# Nanobody substitutions against a MobA-like protein from Catenovulum

Target, the Catenovulum MobA-like protein: MKIAAVIMAAGQSSRFKDCKHLAQIGESCLLRLVYKSLQQTNIDDIYIITGHWHQQISQYFAQHTNQHINILYNPNWQAGIGNSIAFAVSKLTDKYNAILITLADQVAITGAEYQQLLDTFTNQQADISCAQYNHTKGVPAIFRHTTFAELCKLAGDKGAKKLLNSRQFNSVTCTLDSAAIDIDTQQQLRQYLAHKMG

Starting nanobody, numbered sequentially along the chain: QVQLVESGGGSAQPGGSLRLSCAVSGSIDRVLVAGWFRQAPGKQRELVARIIGKNSFTNYADSVKGRFTISRDNGWNTVYLQSNSLKPEDSAVYYCNVVAIPRGLPNAAEYWGQGTQVTVSS

Predicted complex (target, then binder):
Amino acid sequence: MKIAAVIMAAGQSSRFKDCKHLAQIGESCLLRLVYKSLQQTNIDDIYIITGHWHQQISQYFAQHTNQHINILYNPNWQAGIGNSIAFAVSKLTDKYNAILITLADQVAITGAEYQQLLDTFTNQQADISCAQYNHTKGVPAIFRHTTFAELCKLAGDKGAKKLLNSRQFNSVTCTLDSAAIDIDTQQQLRQYLAHKMG
Amino acid sequence: QVQLVESGGGSAQPGGSLRLSCAVSGSIDRVLVAGWFRQAPGKQRELVARIIGKNSFTNYADSVKGRFTISRDNGWNTVYLQSNSLKPEDSAVYYCNVVAIPRGLPNAAEYWGQGTQVTVSS
Repeated sequence: MKIAAVIMAAGQSSRFKDCKHLAQIGESCLLRLVYKSLQQTNIDDIYIITGHWHQQISQYFAQHTNQHINILYNPNWQAGIGNSIAFAVSKLTDKYNAILITLADQVAITGAEYQQLLDTFTNQQADISCAQYNHTKGVPAIFRHTTFAELCKLAGDKGAKKLLNSRQFNSVTCTLDSAAIDIDTQQQLRQYLAHKMG
Repeated sequence: QVQLVESGGGSAQPGGSLRLSCAVSGSIDRVLVAGWFRQAPGKQRELVARIIGKNSFTNYADSVKGRFTISRDNGWNTVYLQSNSLKPEDSAVYYCNVVAIPRGLPNAAEYWGQGTQVTVSS
């Protein structure tokens, strides 16, 4: 079984005033920390989906690593996160049995927690394995190829949430309270760092 | 314009076989997924089988596993459904479905055929 991770980094981050995905944490950034957490798992390949900040993200990784980084630019990023997910899946259907979708700012999720999600997916033979927190289902989530037709049809500002709640697919959940941590502003980032360092 | 045209429907006896074909034409950059759905009178349209990507991952409804086989040619010009060991419960209109990226566009779109009737004697 071959599984790709897809880090959604196409958004504009307008409340952050700069590229949130590249917001500095020590000698790293939010996006790079998510990338490194995924590298600690047995995931086969990692892709970064860019949009508004594509040039800055590409330059960041070119300057900070000699490792090849799979970056896929979505020219229609303005159509919303559903469109960007559909774009990413459409590029990967020929190579992978399943796709893990996560966000560029989910820095609180550890490599061990991503691996727990992967293990839940593999052990239970589900169509979907998704994070559960605060009585809701969300990303990170792993989607088996049985869901790719529906993922390729996503549009607008709504992500894969409809599929997570669909009776069409066998879904299982993995409790990941770290996925509930939301970083949308620089104040929220500072609060997160103060708590973690505290 | 992408078009899907089904053929191969008709009448069969219980235990018989039919081979459905879907001709895929038009200005297509890449086919991502093809499938067959069916709809019996008074019922909702349901998935029968899908074939996904050039590695040809397949997915079948439980009601047809072991009896039906989906396949395609190398170019995605034709998608097939070999329907064996037919039962009266298999009687329905069968629709071809394709998810493909049209030429010149970055995003996929979904396409449907007009359907072909399969009738299995009771």

All structures and binding outcomes here are computed predictions, and none comes from an assay.

## Mutant 1: L32Y and T58E

With L32Y and T58E, the binder is predicted to be a much weaker hit than the template, the best design so far. In CDR1, L32 lies against target S90 and C152, while T58 in CDR2 only grazes target H145. The mutant has no reliable pose, so the bulkier ring and the added charge cannot be judged separately.

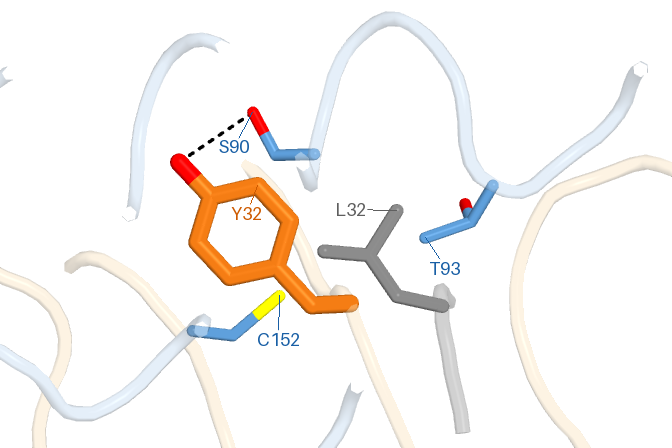
L32Y near target S90, T93 and C152, with the old side chain gray, the new one orange and target residues blue. Dashes in these pictures mark polar contacts in a single prediction; some don't hold up in repeat predictions, and the text doesn't count them.

## Mutant 2: L32I, R50K and N107F

Put simply, L32I, R50K and N107F are expected to make the binder stick far less tightly. In the template, R50 in CDR2 rests on target A149 and forms a salt bridge with E150, and N107 in CDR3 hydrogen-bonds to target N76 and N83. Lysine keeps the charge with less reach, phenylalanine cannot make those hydrogen bonds, and isoleucine reshapes position 32. No dependable pose emerges to show which matters. The template stays.

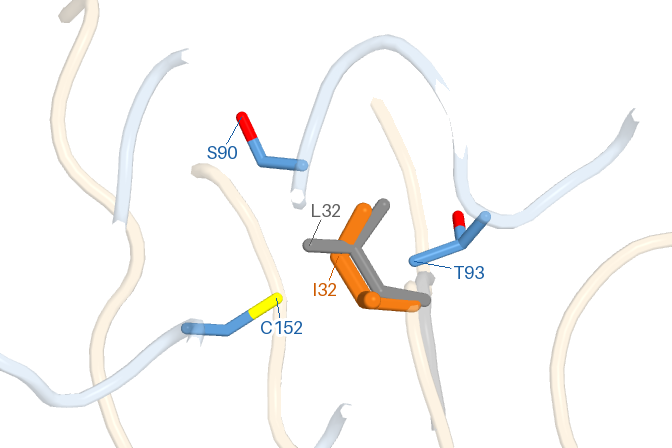
L32I, overlaid on the template's pose, near target S90, T93 and C152.

## Mutant 3: N107G

The likely effect of N107G is much weaker binding, and the model cannot place the mutant with confidence. Glycine removes the amide that bonds to target N76 and N83 and makes the backbone more flexible. This suggests that the asparagine helps anchor CDR3.

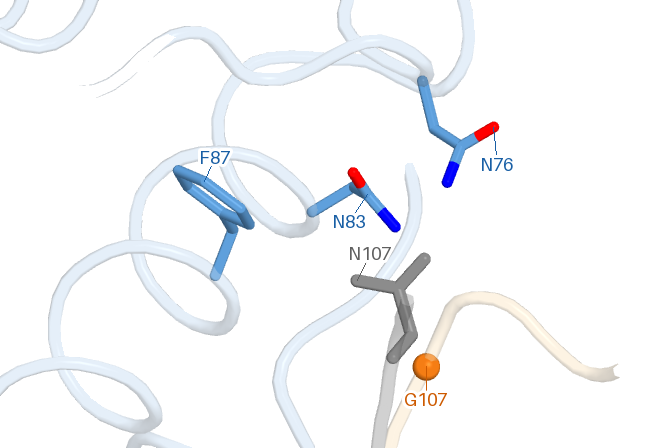
N107G with target N76, N83 and F87.

## Mutant 4: G53K

G53K is likely to be very detrimental to binding relative to the template. G53 in CDR2 just brushes target T93 and D94. A lysine might seem to suit the acidic D94, yet the pose becomes uncertain. Perhaps the loop needs glycine's small size or its backbone freedom.

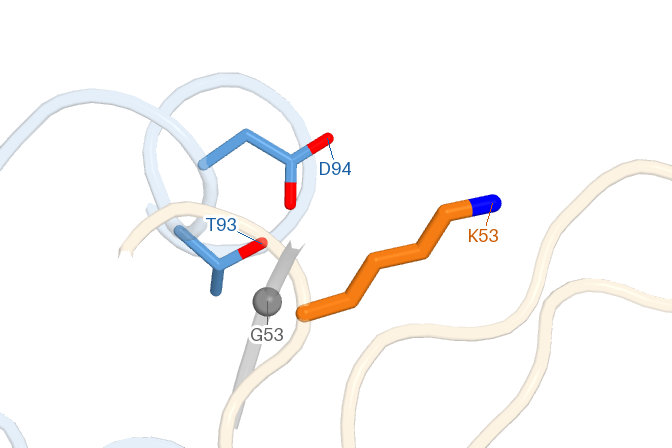
G53K, superimposed on the template's pose, beside target T93 and D94.

## Mutant 5: R30Y

After R30Y, the binder is predicted to hold on far more loosely than the template does. R30 in CDR1 hydrogen-bonds to the backbone of target S90, and a rigid, neutral tyrosine may be unable to stand in for it. With no trustworthy pose, that remains an inference.

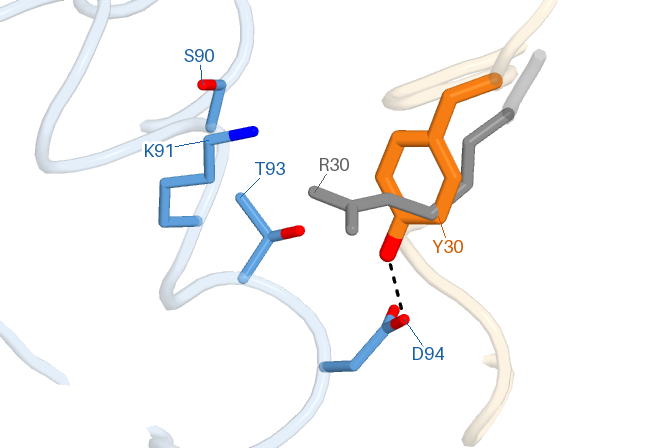
R30Y near target S90, K91, T93 and D94.

## Mutant 6: V33I

The binder with V33I is a stronger predicted hit and becomes the template. V33 in CDR1 touches target A149, whereas isoleucine, one carbon larger, also reaches F148. Elsewhere, binder P106 settles against target P75, while binder L32 and I52 lose their packing with C152 and H145, respectively. Better filling of the nonpolar patch on the helix plausibly outweighs those losses.

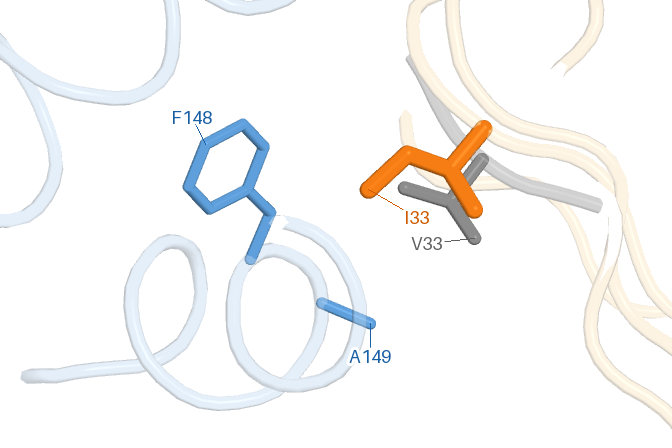
V33I against target F148 and A149.

## Mutant 7: P106V

Put simply, P106V makes the modelled binder stick much more tightly, and it is carried forward. The CDR3 proline rests on target P75. Valine keeps that contact and adds target F87, and neighboring N107 picks up a hydrogen bond to target N83. The branched side chain probably covers the aromatic ring better, and losing proline's constraint may help the loop settle.

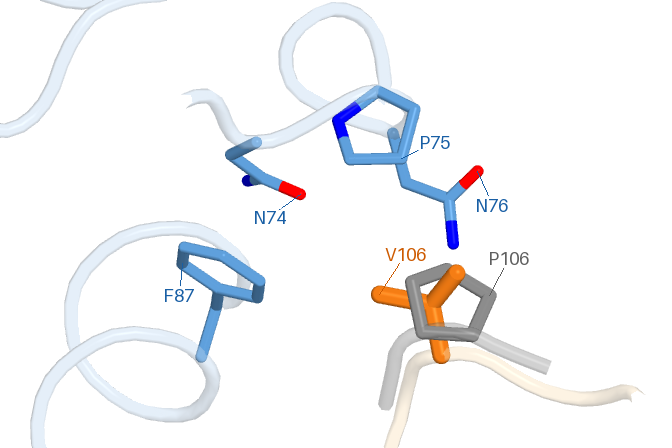
P106V with target N74, P75, N76 and F87.

## Mutant 8: R50Y

The likely effect of R50Y is that binding gets far weaker. Tyrosine gives up arginine's contact with target A149 and its salt bridge with E150, instead hydrogen-bonding to H145 and lying against H145 and T146. Binder F57 and N59 lose their own packing on those residues. The ring seems to displace its neighbors while forfeiting a useful charge pair, so R50 stays.

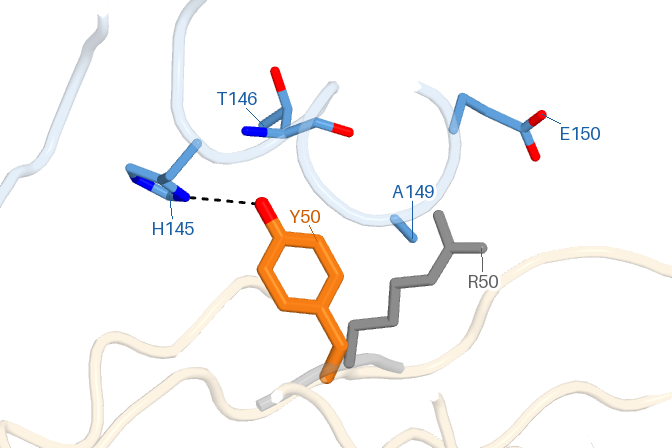
R50Y among target H145, T146, A149 and E150.

## Mutant 9: N55R and N107G

Together, N55R and N107G are likely to be very harmful to binding. In CDR2, the hydrogen bond from position 55 moves from the backbone of target D94 to that of K95. G107 makes no lasting contact, leaving target N76 and N83 without their partner. N107G alone was costly on the starting design, so it may explain the drop, and arginine's share is unknown. Neither is kept.

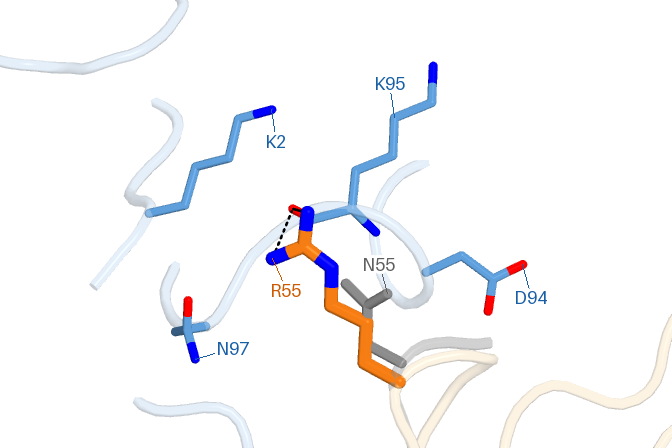
N55R near target K2, D94, K95 and N97.

## Mutant 10: V99I and L105G

After V99I and L105G, the binder is expected to hold on more tightly, and both CDR3 substitutions join the template. V99 only skims target A149 and C152, while isoleucine sits firmly against A149. Position 105 has no consistent target contact before or after. Added packing is the visible change, but glycine could also help by relaxing the loop, so neither gets sole credit.

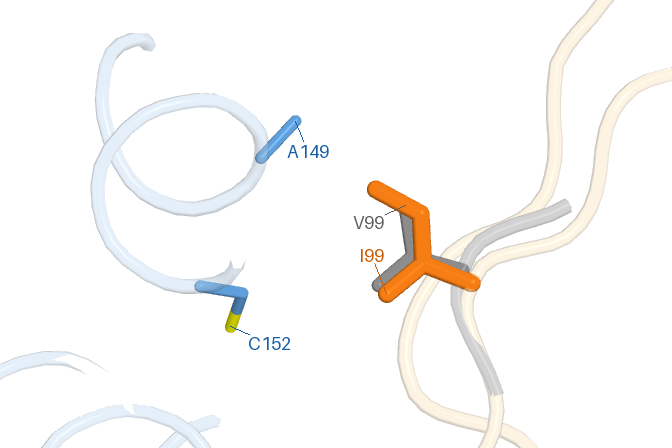
V99I beside target A149 and C152.

## Mutant 11: E110W

The binder with E110W is computed to be a far weaker hit than the template. E110 in CDR3 lies along target K153 and forms a salt bridge with it. Tryptophan removes the charge and adds bulk, and no convincing pose remains. The target lysine appears to favor an acidic partner.

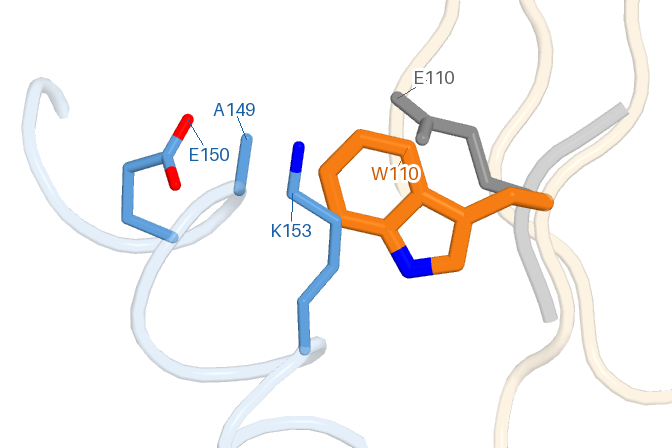
E110W, laid onto the template's pose, near target A149, E150 and K153.

## Mutant 12: R30H, R50Y and N59Q

Put simply, R30H, R50Y and N59Q are predicted to make the binder stick much less tightly. In this template, R30 both bonds to the backbone of target S90 and pairs with D94; histidine does neither. Y50 keeps contact with target A149 but loses the E150 salt bridge. Q59 in CDR2 rests on target T146, as asparagine does. The lost charge pairs are a plausible cause, consistent with the earlier single substitutions at 30 and 50.

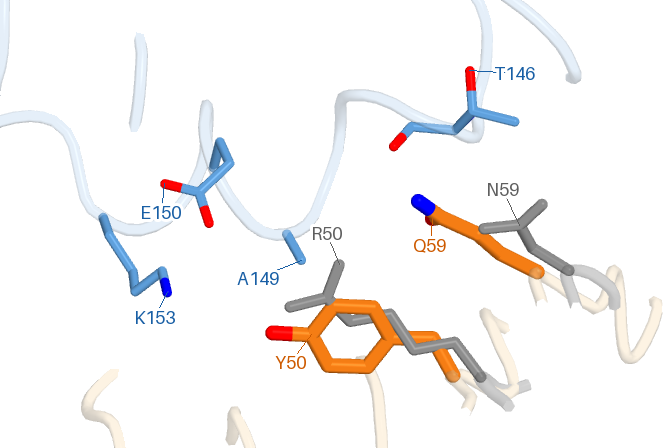
R50Y and N59Q with target T146, A149, E150 and K153.

## Mutant 13: G53N, N55D and I101M

The likely effect of G53N, N55D and I101M is a steep drop in binding. N53 gains packing and a hydrogen bond with target D94, but the bonds to D94 from position 55 and the backbone of binder K54 disappear. D55 only brushes target N97, and its charge may be unwelcome near D94. In CDR3, M101 grazes target S90 and K91, little more than isoleucine does. The new bond apparently fails to offset the disturbance to CDR2, and the template stands.

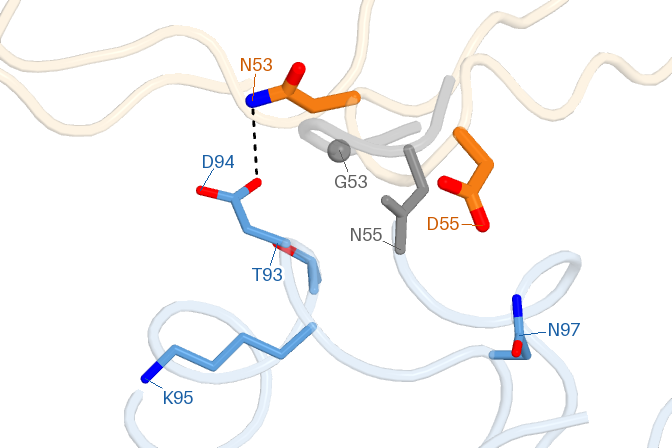
G53N and N55D near target T93, D94, K95 and N97.

## Mutant 14: I52T, I99F and V106H

Relative to the template, I52T, I99F and V106H are likely to impair binding severely. Beforehand, I52 in CDR2 lightly touches target H145 and F148, I99 meets A149, and V106 lies against P75, N76 and F87. Each substitution swaps a branched aliphatic side chain for something more polar or bulkier. The mutant cannot be placed reliably, leaving their individual effects unresolved.

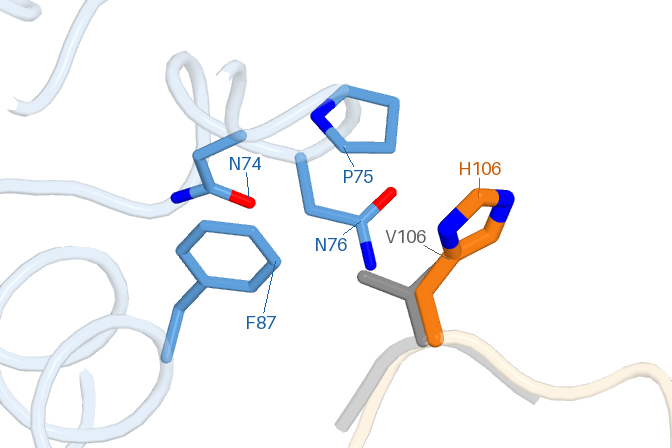
V106H, overlaid on the template's pose, with target N74, P75, N76 and F87.

## Mutant 15: I33G and I101R

After I33G and I101R, the predicted hold on the target is far looser than the template's. Glycine removes the side chain covering target F148 and A149, while arginine adds a long, charged group where I101 just reaches target S90. Losing that packing would fit the earlier benefit of V33I, but the pose is uncertain and either substitution could contribute.

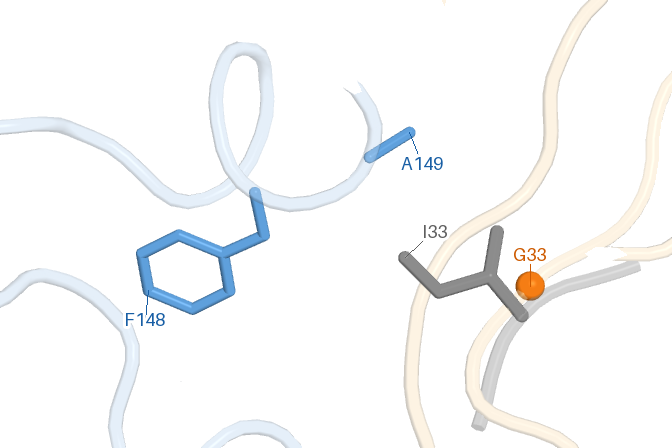
I33G beside target F148 and A149.

## Mutant 16: N55K, F57M and A108P

With N55K, F57M and A108P, the binder is a stronger predicted hit and replaces the template. K55 trades asparagine's bond to the backbone of target D94 for packing along D94 and K95 and hydrogen bonds to the K95 backbone and N97. M57 in CDR2 keeps phenylalanine's contacts with target N97 and H145.

In CDR3, A108 hardly reaches target C152, whereas proline nestles against A86, S90 and C152 and may stiffen the loop. Binder N107 also gains a bond to the backbone of target N83. Both loops are more engaged, though no substitution is tested alone.

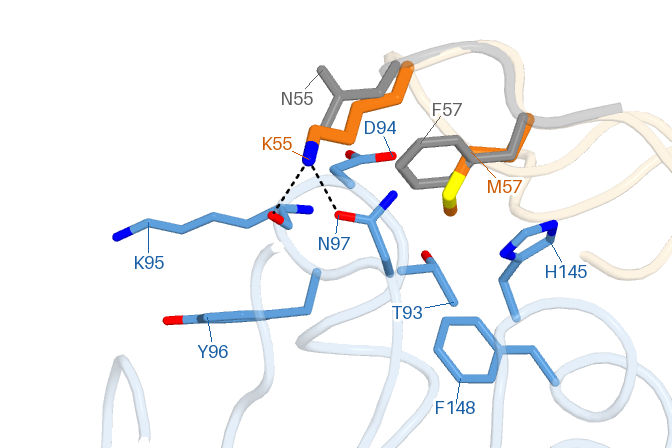
F57M and N55K with target T93, D94, K95, Y96, N97, H145 and F148.

## Mutant 17: L32G, K55R and E110D

Put simply, L32G, K55R and E110D are expected to make the binder stick far less tightly. G32 loses leucine's packing on target S90 and only grazes T93. R55 keeps the bond to target N97 but loses lysine's contacts with D94 and K95. D110 preserves the packing and salt bridge with target K153. Binder I33, I99 and V106 gain contacts with target T93, C152 and N76, respectively. The losses at 32 and 55 may outweigh these gains, and the template is retained.

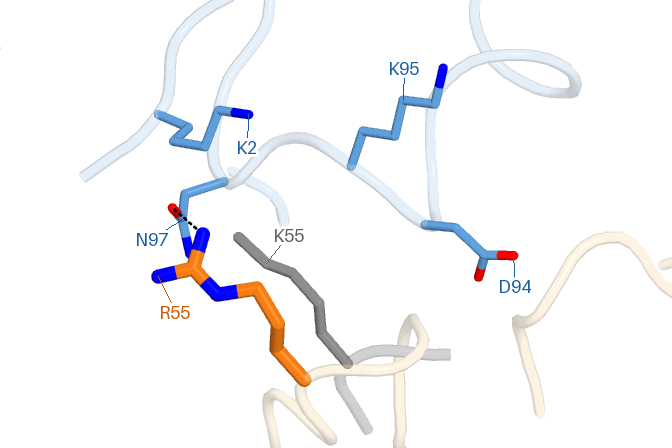
K55R near target K2, D94, K95 and N97.

## What this target wants from a binder

The best design is mutant 16, which carries V33I, N55K, F57M, V99I, L105G, P106V and A108P. It has a confidently modelled interface and is predicted to bind far better than the start.

Final sequence: QVQLVESGGGSAQPGGSLRLSCAVSGSIDRVLIAGWFRQAPGKQRELVARIIGKKSMTNYADSVKGRFTISRDNGWNTVYLQSNSLKPEDSAVYYCNVIAIPRGGVNPAEYWGQGTQVTVSS

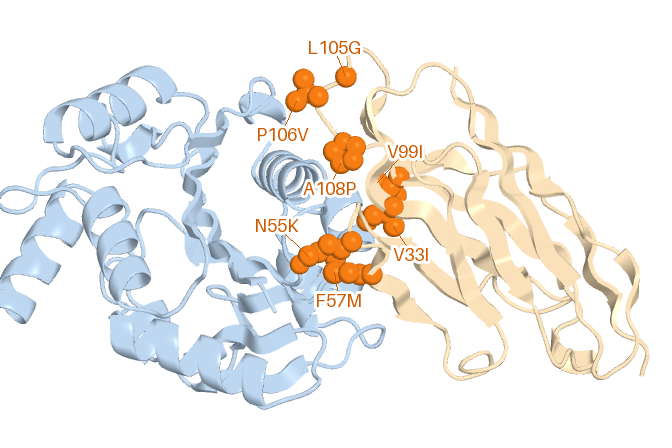
The final complex, with the target pale blue, the binder pale orange and side chains that differ from the start as orange spheres.

The predictions favor modest nonpolar side chains that fit closely: isoleucine at binder position 33 against target F148 and A149, and valine at 106 against target P75 and F87. Both are supported by single substitutions. Binder I99 on target A149 and P108 on A86, S90 and C152 fit the same pattern, but arrive alongside other changes. Binder L32, I52, M57 and N59 supply further packing.

Around these, the models favor keeping the polar anchors: binder R50 paired with target E150, E110 with K153, N107 with N76 and N83, and R30 with the S90 backbone. In CDR2, they favor glycine at 53 and the backbone bond from binder K54 to target D94, with K55 reaching target K95 and N97 in the best design.

The predictions argue against replacing the charged anchors with aromatic rings, removing the amide at 107 or putting a larger side chain at 53. Glycine at 32 or 33 also looks risky, though it is tested only in combination. A new hydrogen bond is not enough to improve predicted binding when neighboring contacts are lost with it.